# A nanobody against a cyclic diguanosine monophosphate-binding protein

The starting design is a nanobody that sits against a largely β-stranded, acidic surface of a cyclic diguanosine monophosphate-binding protein from Alteromonadales.

Target sequence: MQERRQFTRIIYRTPATLNYQGVDYSAELLDLSLKGALIKKPSNWPAACDLDISATLSFQLSSSDIEIEMLVALAHVENSQLGLRCEQIEIDSVTHLKRLIELNMGDEEELYRELEHLSGLAD

Starting nanobody: QVQLVESGGALVQPGGSLRLSCAASGFTFSKYRMRWYRQAPGKEREWVAGIGKSGFIKSYEDSVEGRFTISRDDARNTVYLQMNSLKPEDTAVYYCAAVPPGYTDPRDFYWGQGTQVTVSS

Folding the sequences together gives this model.
Amino acid sequence: MQERRQFTRIIYRTPATLNYQGVDYSAELLDLSLKGALIKKPSNWPAACDLDISATLSFQLSSSDIEIEMLVALAHVENSQLGLRCEQIEIDSVTHLKRLIELNMGDEEELYRELEHLSGLAD
Amino acid sequence: QVQLVESGGALVQPGGSLRLSCAASGFTFSKYRMRWYRQAPGKEREWVAGIGKSGFIKSYEDSVEGRFTISRDDARNTVYLQMNSLKPEDTAVYYCAAVPPGYTDPRDFYWGQGTQVTVSS
Repeated sequence: MQERRQFTRIIYRTPATLNYQGVDYSAELLDLSLKGALIKKPSNWPAACDLDISATLSFQLSSSDIEIEMLVALAHVENSQLGLRCEQIEIDSVTHLKRLIELNMGDEEELYRELEHLSGLAD
Repeated sequence: QVQLVESGGALVQPGGSLRLSCAASGFTFSKYRMRWYRQAPGKEREWVAGIGKSGFIKSYEDSVEGRFTISRDDARNTVYLQMNSLKPEDTAVYYCAAVPPGYTDPRDFYWGQGTQVTVSS
């Protein structure tokens, strides 16, 4: 079976922290799903980094003290962005993340259709 | 009022094992990520291991992975570091840290005073 993305991605912009090899980087989350995230590259990100190195991504949900915590790996590095693949999600974070995606689907239906096509769900 | 107290540091021979403990008080322990750091003489403090709020996500610096295990017990407000197969280069003062959500500057973390681990032949 080819890998197909089953989870919806949403545009969700918020400050985030990426802990990579013990160093905390201030970042900006750009979009999000249960399987991955896109963040703005931190200004002090190292010039040489290795794909598949695990890091921890965390961010707070807006208007709350709820913190989402994910173990991620670098999937791709671009000029201004890092693409992250989710490896693990803290157990309590899964419920909150699913709720966040559900609440945002009605406002972003066109985006969800595009993400489904990109993930292969339309097959 | 916030307090982190490390214990369990000792002198041990290479190949030996130690378990470090860090008892926390003065904050809601279950809402904080916890980490261990260490500092060898003349060197900067470096990250060793981290554990998420529920204890599910654990991460390690490359040189200790497979030898060290971080864990937490929220009923006792304590984080642990089990250190096996100790090497002379593991000699350091070990510090426990509690990381407030969203903070990236270590000066804003809560820190213990450290416990000395010495590994010598």

Residues are numbered sequentially along each chain. In the binder's CDR1, K31, R33 and R35 form salt bridges with target D65, E67 and D24, respectively. CDR2 lies along target E67–L71 and around E90, CDR3 reaches target T17 and Q60, and framework W47 rests on target Q21 and G22.

Nothing here is measured: all structures and binding effects are computed. Each step mutates the best design so far.

## CDR2 and CDR3

What do F56→Y and P101→I do? Binder F56 lies against target Q88, E90 and I91, and binder P101 against target Q60 and E67.

Predicted binding is stronger, and both mutations are kept. Y56 still touches target Q88 and I91, and I101 has the proline's partners, so the contacts do not explain the gain.

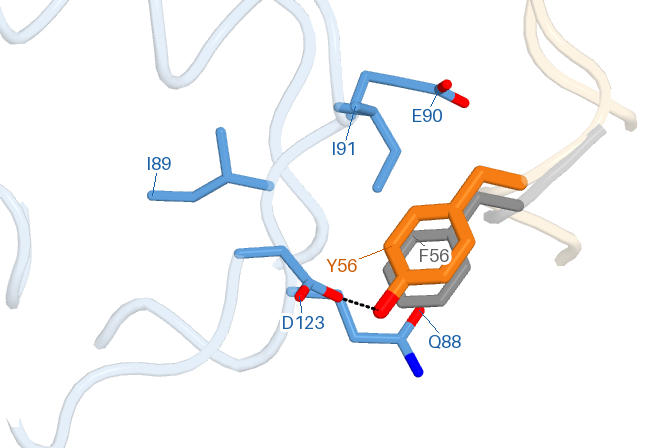
F56→Y near target Q88, E90 and I91, with the old side chain gray, the new one orange and target residues blue. Only one of the repeated predictions is pictured each time, with dashes for its possible hydrogen bonds; the text follows the consensus of the predictions, so the two can differ.

What happens with G52→S and D105→G? G52 in CDR2 grazes target E69 and E90, while D105 in CDR3 has no lasting contact.

The pair brings a predicted gain and is carried forward. S52 hydrogen-bonds to target E90 and binder Y103 to target D24, although binder I57 loses its backbone bond to E90. Both the new hydroxyl and the removal of a negative charge may suit this acidic surface.

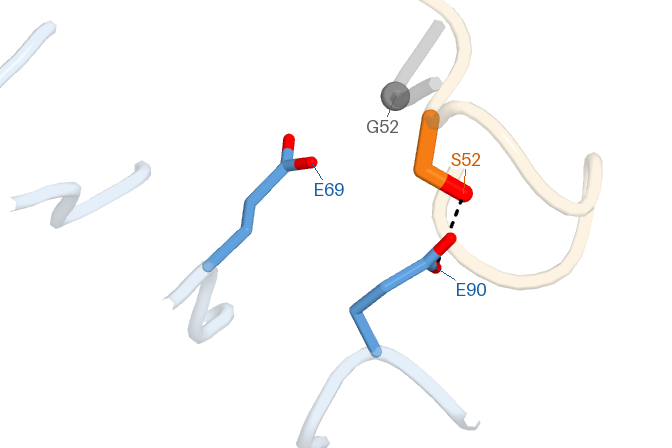
G52→S beside target E69 and E90.

How do R33→L and Y56→N fare? R33 forms salt bridges with target E67 and E69, and Y56 rests on target Q88 and I91.

This variant is a poorer predicted binder. L33 hardly reaches target E69, and binder S52 loses its bond to target E90. New links, from N56 to the target's I89 backbone and binder K53 to E90, apparently fail to compensate.

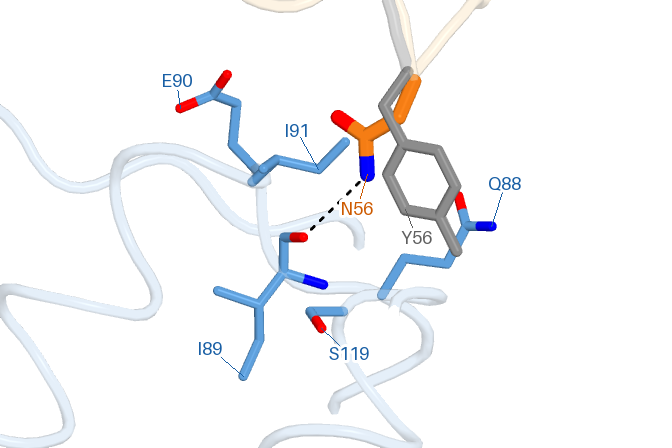
Y56→N among target Q88, I89, E90 and I91.

What about P100→R, G102→S and R107→L? Of these CDR3 residues, only G102 meets the target, lightly, at Q60 and E67.

Predicted binding is improved, so all three stay. L107 settles against target D24, while R100 and S102 make no steady contact. Binder Y37 now bonds to the target's G22 backbone and binder I101 meets target T17, suggesting that the loop sits differently.

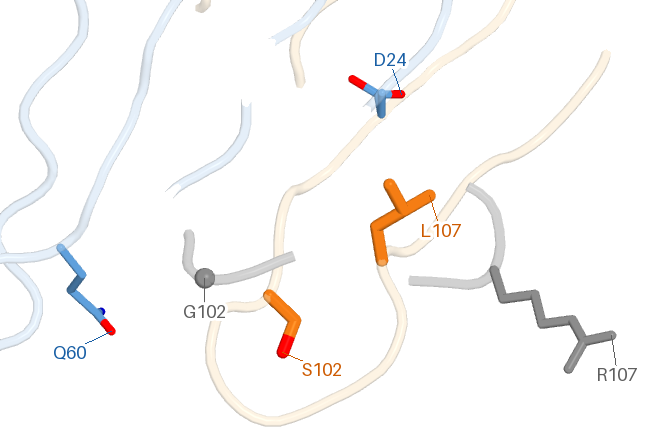
G102→S and R107→L with target D24 and Q60.

What follows from V99→T and I101→G? V99 brushes target D24, and I101 leans on target T17.

The predicted loss is large. T99 has no stable partner, G101 only skims target E67, and binder Y103 loses its hydrogen bond to the target's F59 backbone. Isoleucine may help hold the loop where that tyrosine needs it.

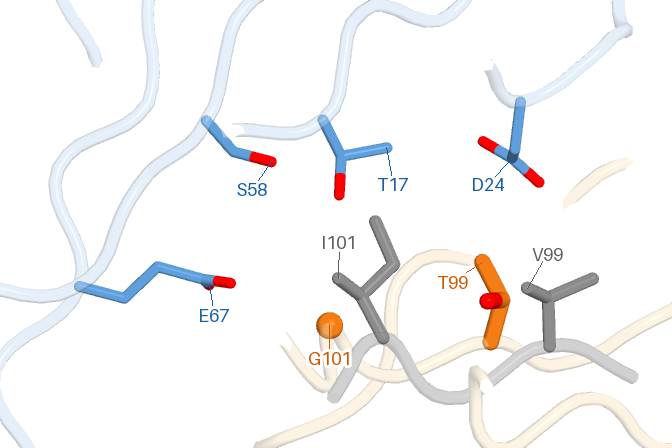
I101→G and V99→T near target T17, D24, S58 and E67.

## CDR1 and the neighboring loops

How does the design respond to R35→N, S54→I and Y56→I? R35 pairs with target D24, S54 hydrogen-bonds to target E90, and Y56 touches target E90 and I91.

Predicted binding is far weaker, and the nanobody cannot be placed reliably. Removing polar partners for both acids is a plausible cause, but no single mutation can be blamed.

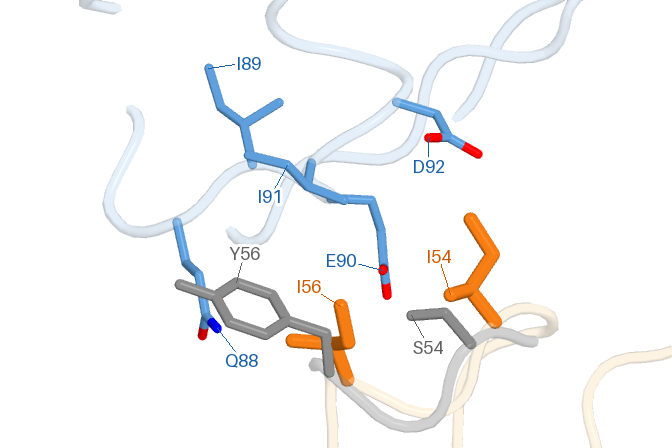
Y56→I and S54→I by target Q88 through D92.

What comes of R33→K, Y56→F and I101→P? R33 bridges to target E67 and E69, Y56 lies on target E90 and I91, and I101 on target T17.

The result is a much poorer predicted binder. K33 keeps both salt bridges and F56 keeps the packing, but P101 meets target E67 instead of T17. Binder Y103 again loses its bond to target F59, which may point to a disturbed CDR3.

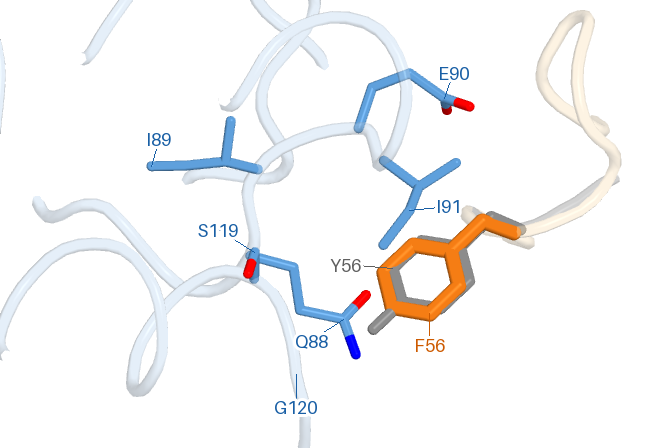
Y56→F near target Q88, I89, E90 and I91.

What if Y56→F comes with Y103→S? Y56 touches target E90 and I91. Y103 nestles among target A16, S58, F59, Q60 and E67, hydrogen-bonding to S58, E67 and the F59 backbone.

Predicted binding is sharply reduced. F56 retains target I91, but S103 makes only glancing contact with target Q60 and D65. Serine is probably too short to replace either the ring's packing or its distant hydroxyl.

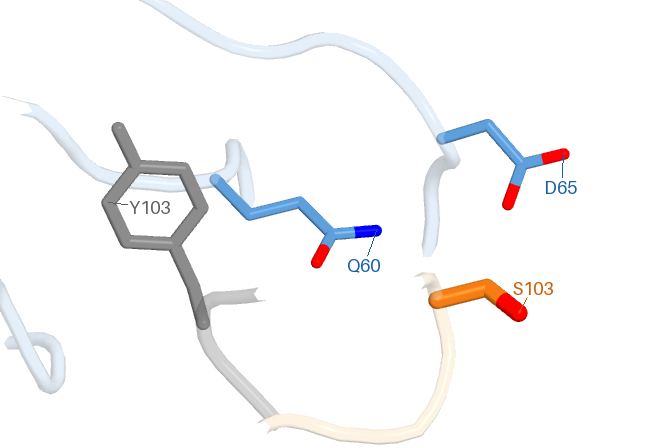
Y103→S near target Q60 and D65, with the old binder laid onto the new pose.

Where do R33→H and L107→N lead? R33 pairs with target E67 and E69, and L107 rests on target D24.

Predicted binding is essentially unchanged, and the best design so far stays as it is. Both new residues only brush those partners, while binder S52 and S54 shift hydrogen bonds from target E90 to E69. The R33 salt bridges thus seem dispensable here, perhaps because other changes offset their loss.

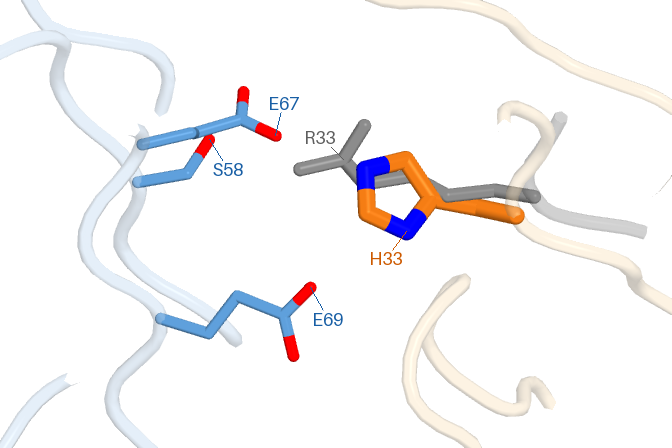
R33→H beside target S58, E67 and E69.

What do Y56→F, I101→P and F109→Y do together? Y56 contacts target E90 and I91, I101 contacts target T17, and F109 just reaches target D24.

Predicted binding is weaker. Y109 gains a hydrogen bond to D24 and F56 packs as before, but P101 moves to target E67. Binder Y103 once more loses its bond to target F59, adding to the suspicion that proline misplaces the loop.

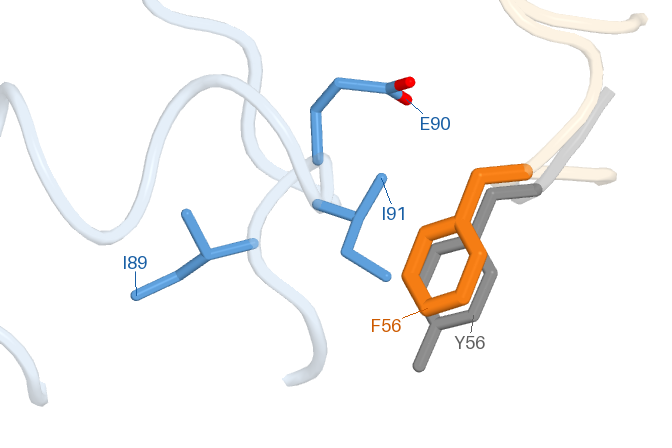
Y56→F against target I89, E90 and I91.

How about R33→Y with I57→H? R33 forms salt bridges with target E67 and E69, and I57 lies across target E69, M70, L71 and E90.

A large predicted loss follows, with no dependable binding pose. Polar histidine may fit poorly on the partly nonpolar patch that isoleucine covers, though the tyrosine could also contribute.

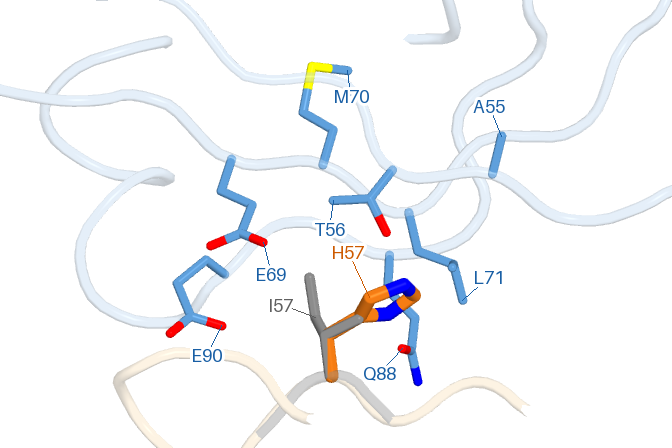
I57→H near target E69, M70, L71 and E90, with the variant laid onto the earlier design's pose.

What is the effect of R33→Y and R35→Y? The first arginine pairs with target E67 and E69, the second with target D24.

Predicted binding is much weaker, and the arrangement of the complex is uncertain. Neutral rings cannot form salt bridges, so CDR1 probably loses much of its charge match to the target.

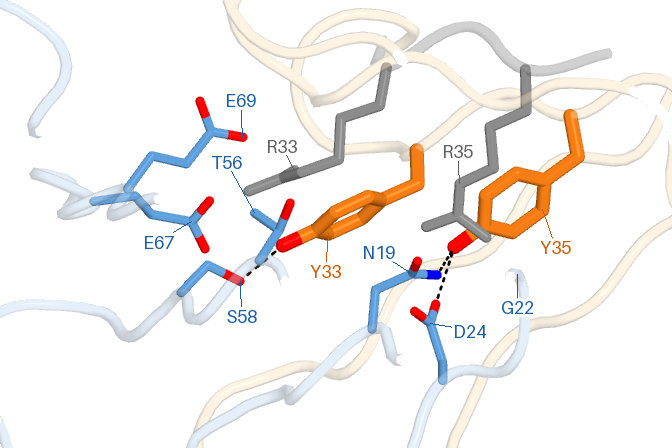
R33→Y and R35→Y with target D24, E67 and E69.

What results from S52→R and I101→Y? S52 hydrogen-bonds to target E90, and I101 sits on target T17.

This is a far poorer predicted binder, with no trustworthy placement. Both replacements are bulkier, and crowding is plausible, especially where arginine replaces a small serine.

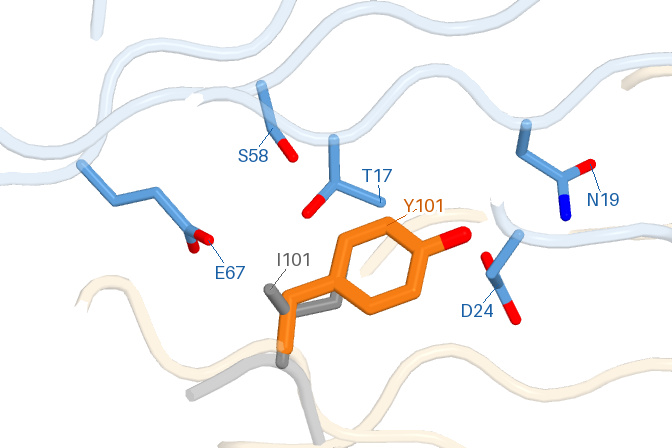
I101→Y near target T17, D24 and S58, with the variant laid onto the earlier design's pose.

How do R35→K and V99→L compare with the residues they replace? R35 forms a salt bridge with target D24, which V99 touches lightly.

Predicted binding is greatly reduced, and no clear pose emerges. Since lysine keeps the charge, arginine's reach and hydrogen-bonding geometry may matter, or the larger leucine may crowd the site.

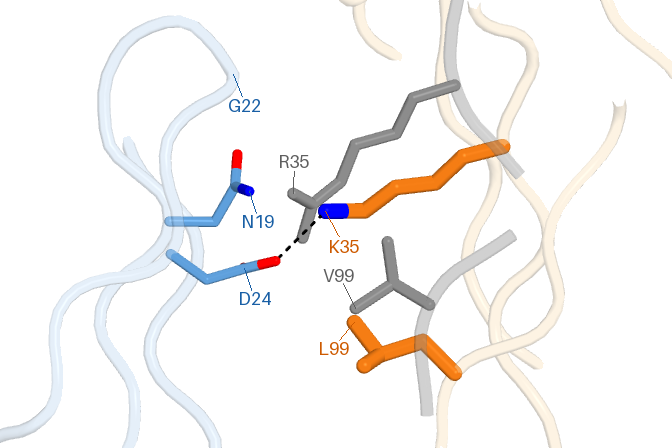
R35→K and V99→L near target N19, G22 and D24.

## The surfaces around target E90 and D24

What changes with S54→M and L107→N? S54 bonds to target E90 through both backbone and side chain, and L107 lies against target D24.

The variant is a better predicted binder and becomes the best design so far. M54 packs along target E90 and D92, binder Y56 gains a backbone hydrogen bond to target Q88, and N107 only grazes D24. L107→N brought no predicted gain alongside R33→H, so methionine's longer packing surface is a likely contributor, although neither mutation is tried alone.

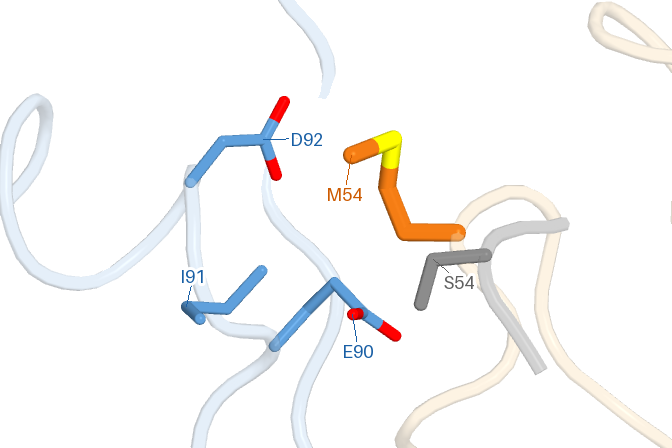
S54→M beside target E90, I91 and D92.

What happens under R35→L, Y56→R and Y103→D? R35 pairs with target D24, and Y56 contacts target Q88, E90 and I91. Y103 fills the site lined by target P15, A16, S58–Q60 and E67.

The predicted loss is severe, leaving the pose unresolved. Leucine cannot keep the salt bridge, and aspartate would put a negative charge near target E67; either could be responsible.

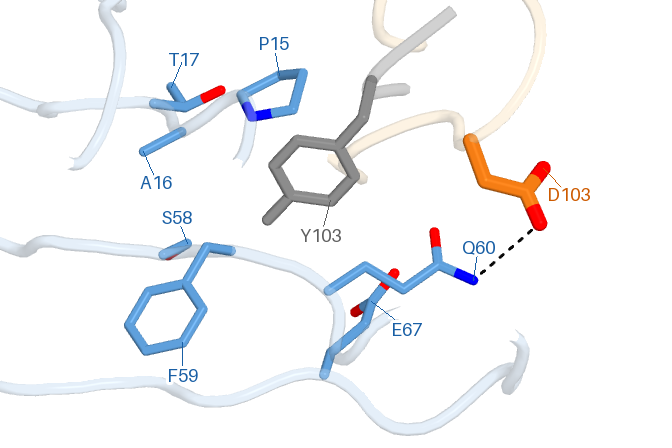
Y103→D among target P15, A16, S58, F59, Q60 and E67.

What do I57→A, S59→R and N107→F bring? I57 covers target E69–L71 and E90, with a backbone bond to E90. Binder S59 has no steady partner, and N107 skims target D24.

Predicted binding is far weaker, with no convincing docked position. Alanine would give up most of the isoleucine's packing, though the two larger side chains may also interfere.

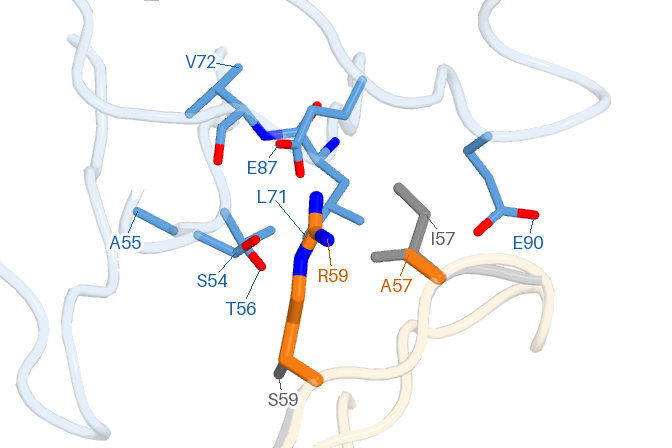
I57→A and S59→R near target T56, L71 and E90, with the variant laid onto the earlier design's pose.

How do R35→H, Y56→R and I101→Y play out? R35 bridges to target D24, Y56 meets target Q88, E90 and I91, and I101 rests on target T17.

Predicted binding is reduced, and the mutations are dropped. H35 only brushes target N19, while R56 makes a backbone bond to target E90 and touches I91. Y101 contacts target T17, D24 and S58, but binder Y103 loses its bond to S58. A new hydrogen bond from Y101 to D24 may only partly replace the salt bridge.

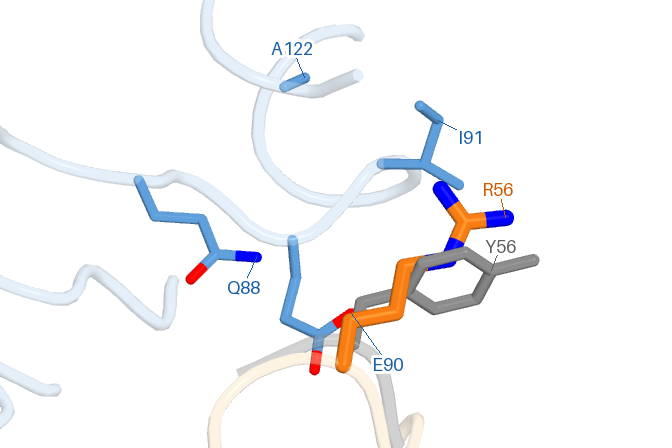
Y56→R near target Q88, E90 and I91.

## The whole interface

The best design overall carries G52→S, S54→M, F56→Y, P100→R, P101→I, G102→S, D105→G and R107→N. Its predicted binding is far stronger than the starting design's, and its interface is modelled with confidence.

Final nanobody: QVQLVESGGALVQPGGSLRLSCAASGFTFSKYRMRWYRQAPGKEREWVAGISKMGYIKSYEDSVEGRFTISRDDARNTVYLQMNSLKPEDTAVYYCAAVRISYTGPNDFYWGQGTQVTVSS

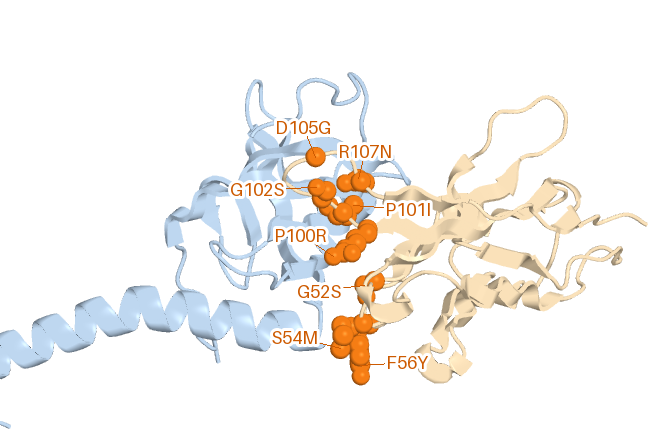
The final complex, with the target pale blue, the binder pale orange and side chains that differ from the start as orange spheres.

The predictions favor a binder that meets the target's acids with positive or hydrogen-bonding groups and packs closely between them. Because mutations come in groups, each positional preference is an inference.

In CDR1, they favor arginine at 35, facing target D24: every variant replacing it is a poorer predicted binder, even with lysine. Binder R33 and K53 complement target E67, with R33 also reaching E69, though histidine at 33 is tolerated in one combination. Framework Y37 and W47 hold the target's Q21–G22 loop.

In CDR2, the favored set around target E90 is a small hydrogen-bond donor at 52, methionine at 54, tyrosine at 56 and a substantial nonpolar side chain at 57. In CDR3, it is tyrosine at 103, packing and bonding along target S58–Q60 and E67, with isoleucine at 101 on target T17.

The predictions argue against losing binder R35, placing tyrosine at 33 or a bulky residue at 52, making 57 small or polar, putting glycine or proline at 101, and trading the ring at 103 for a short side chain.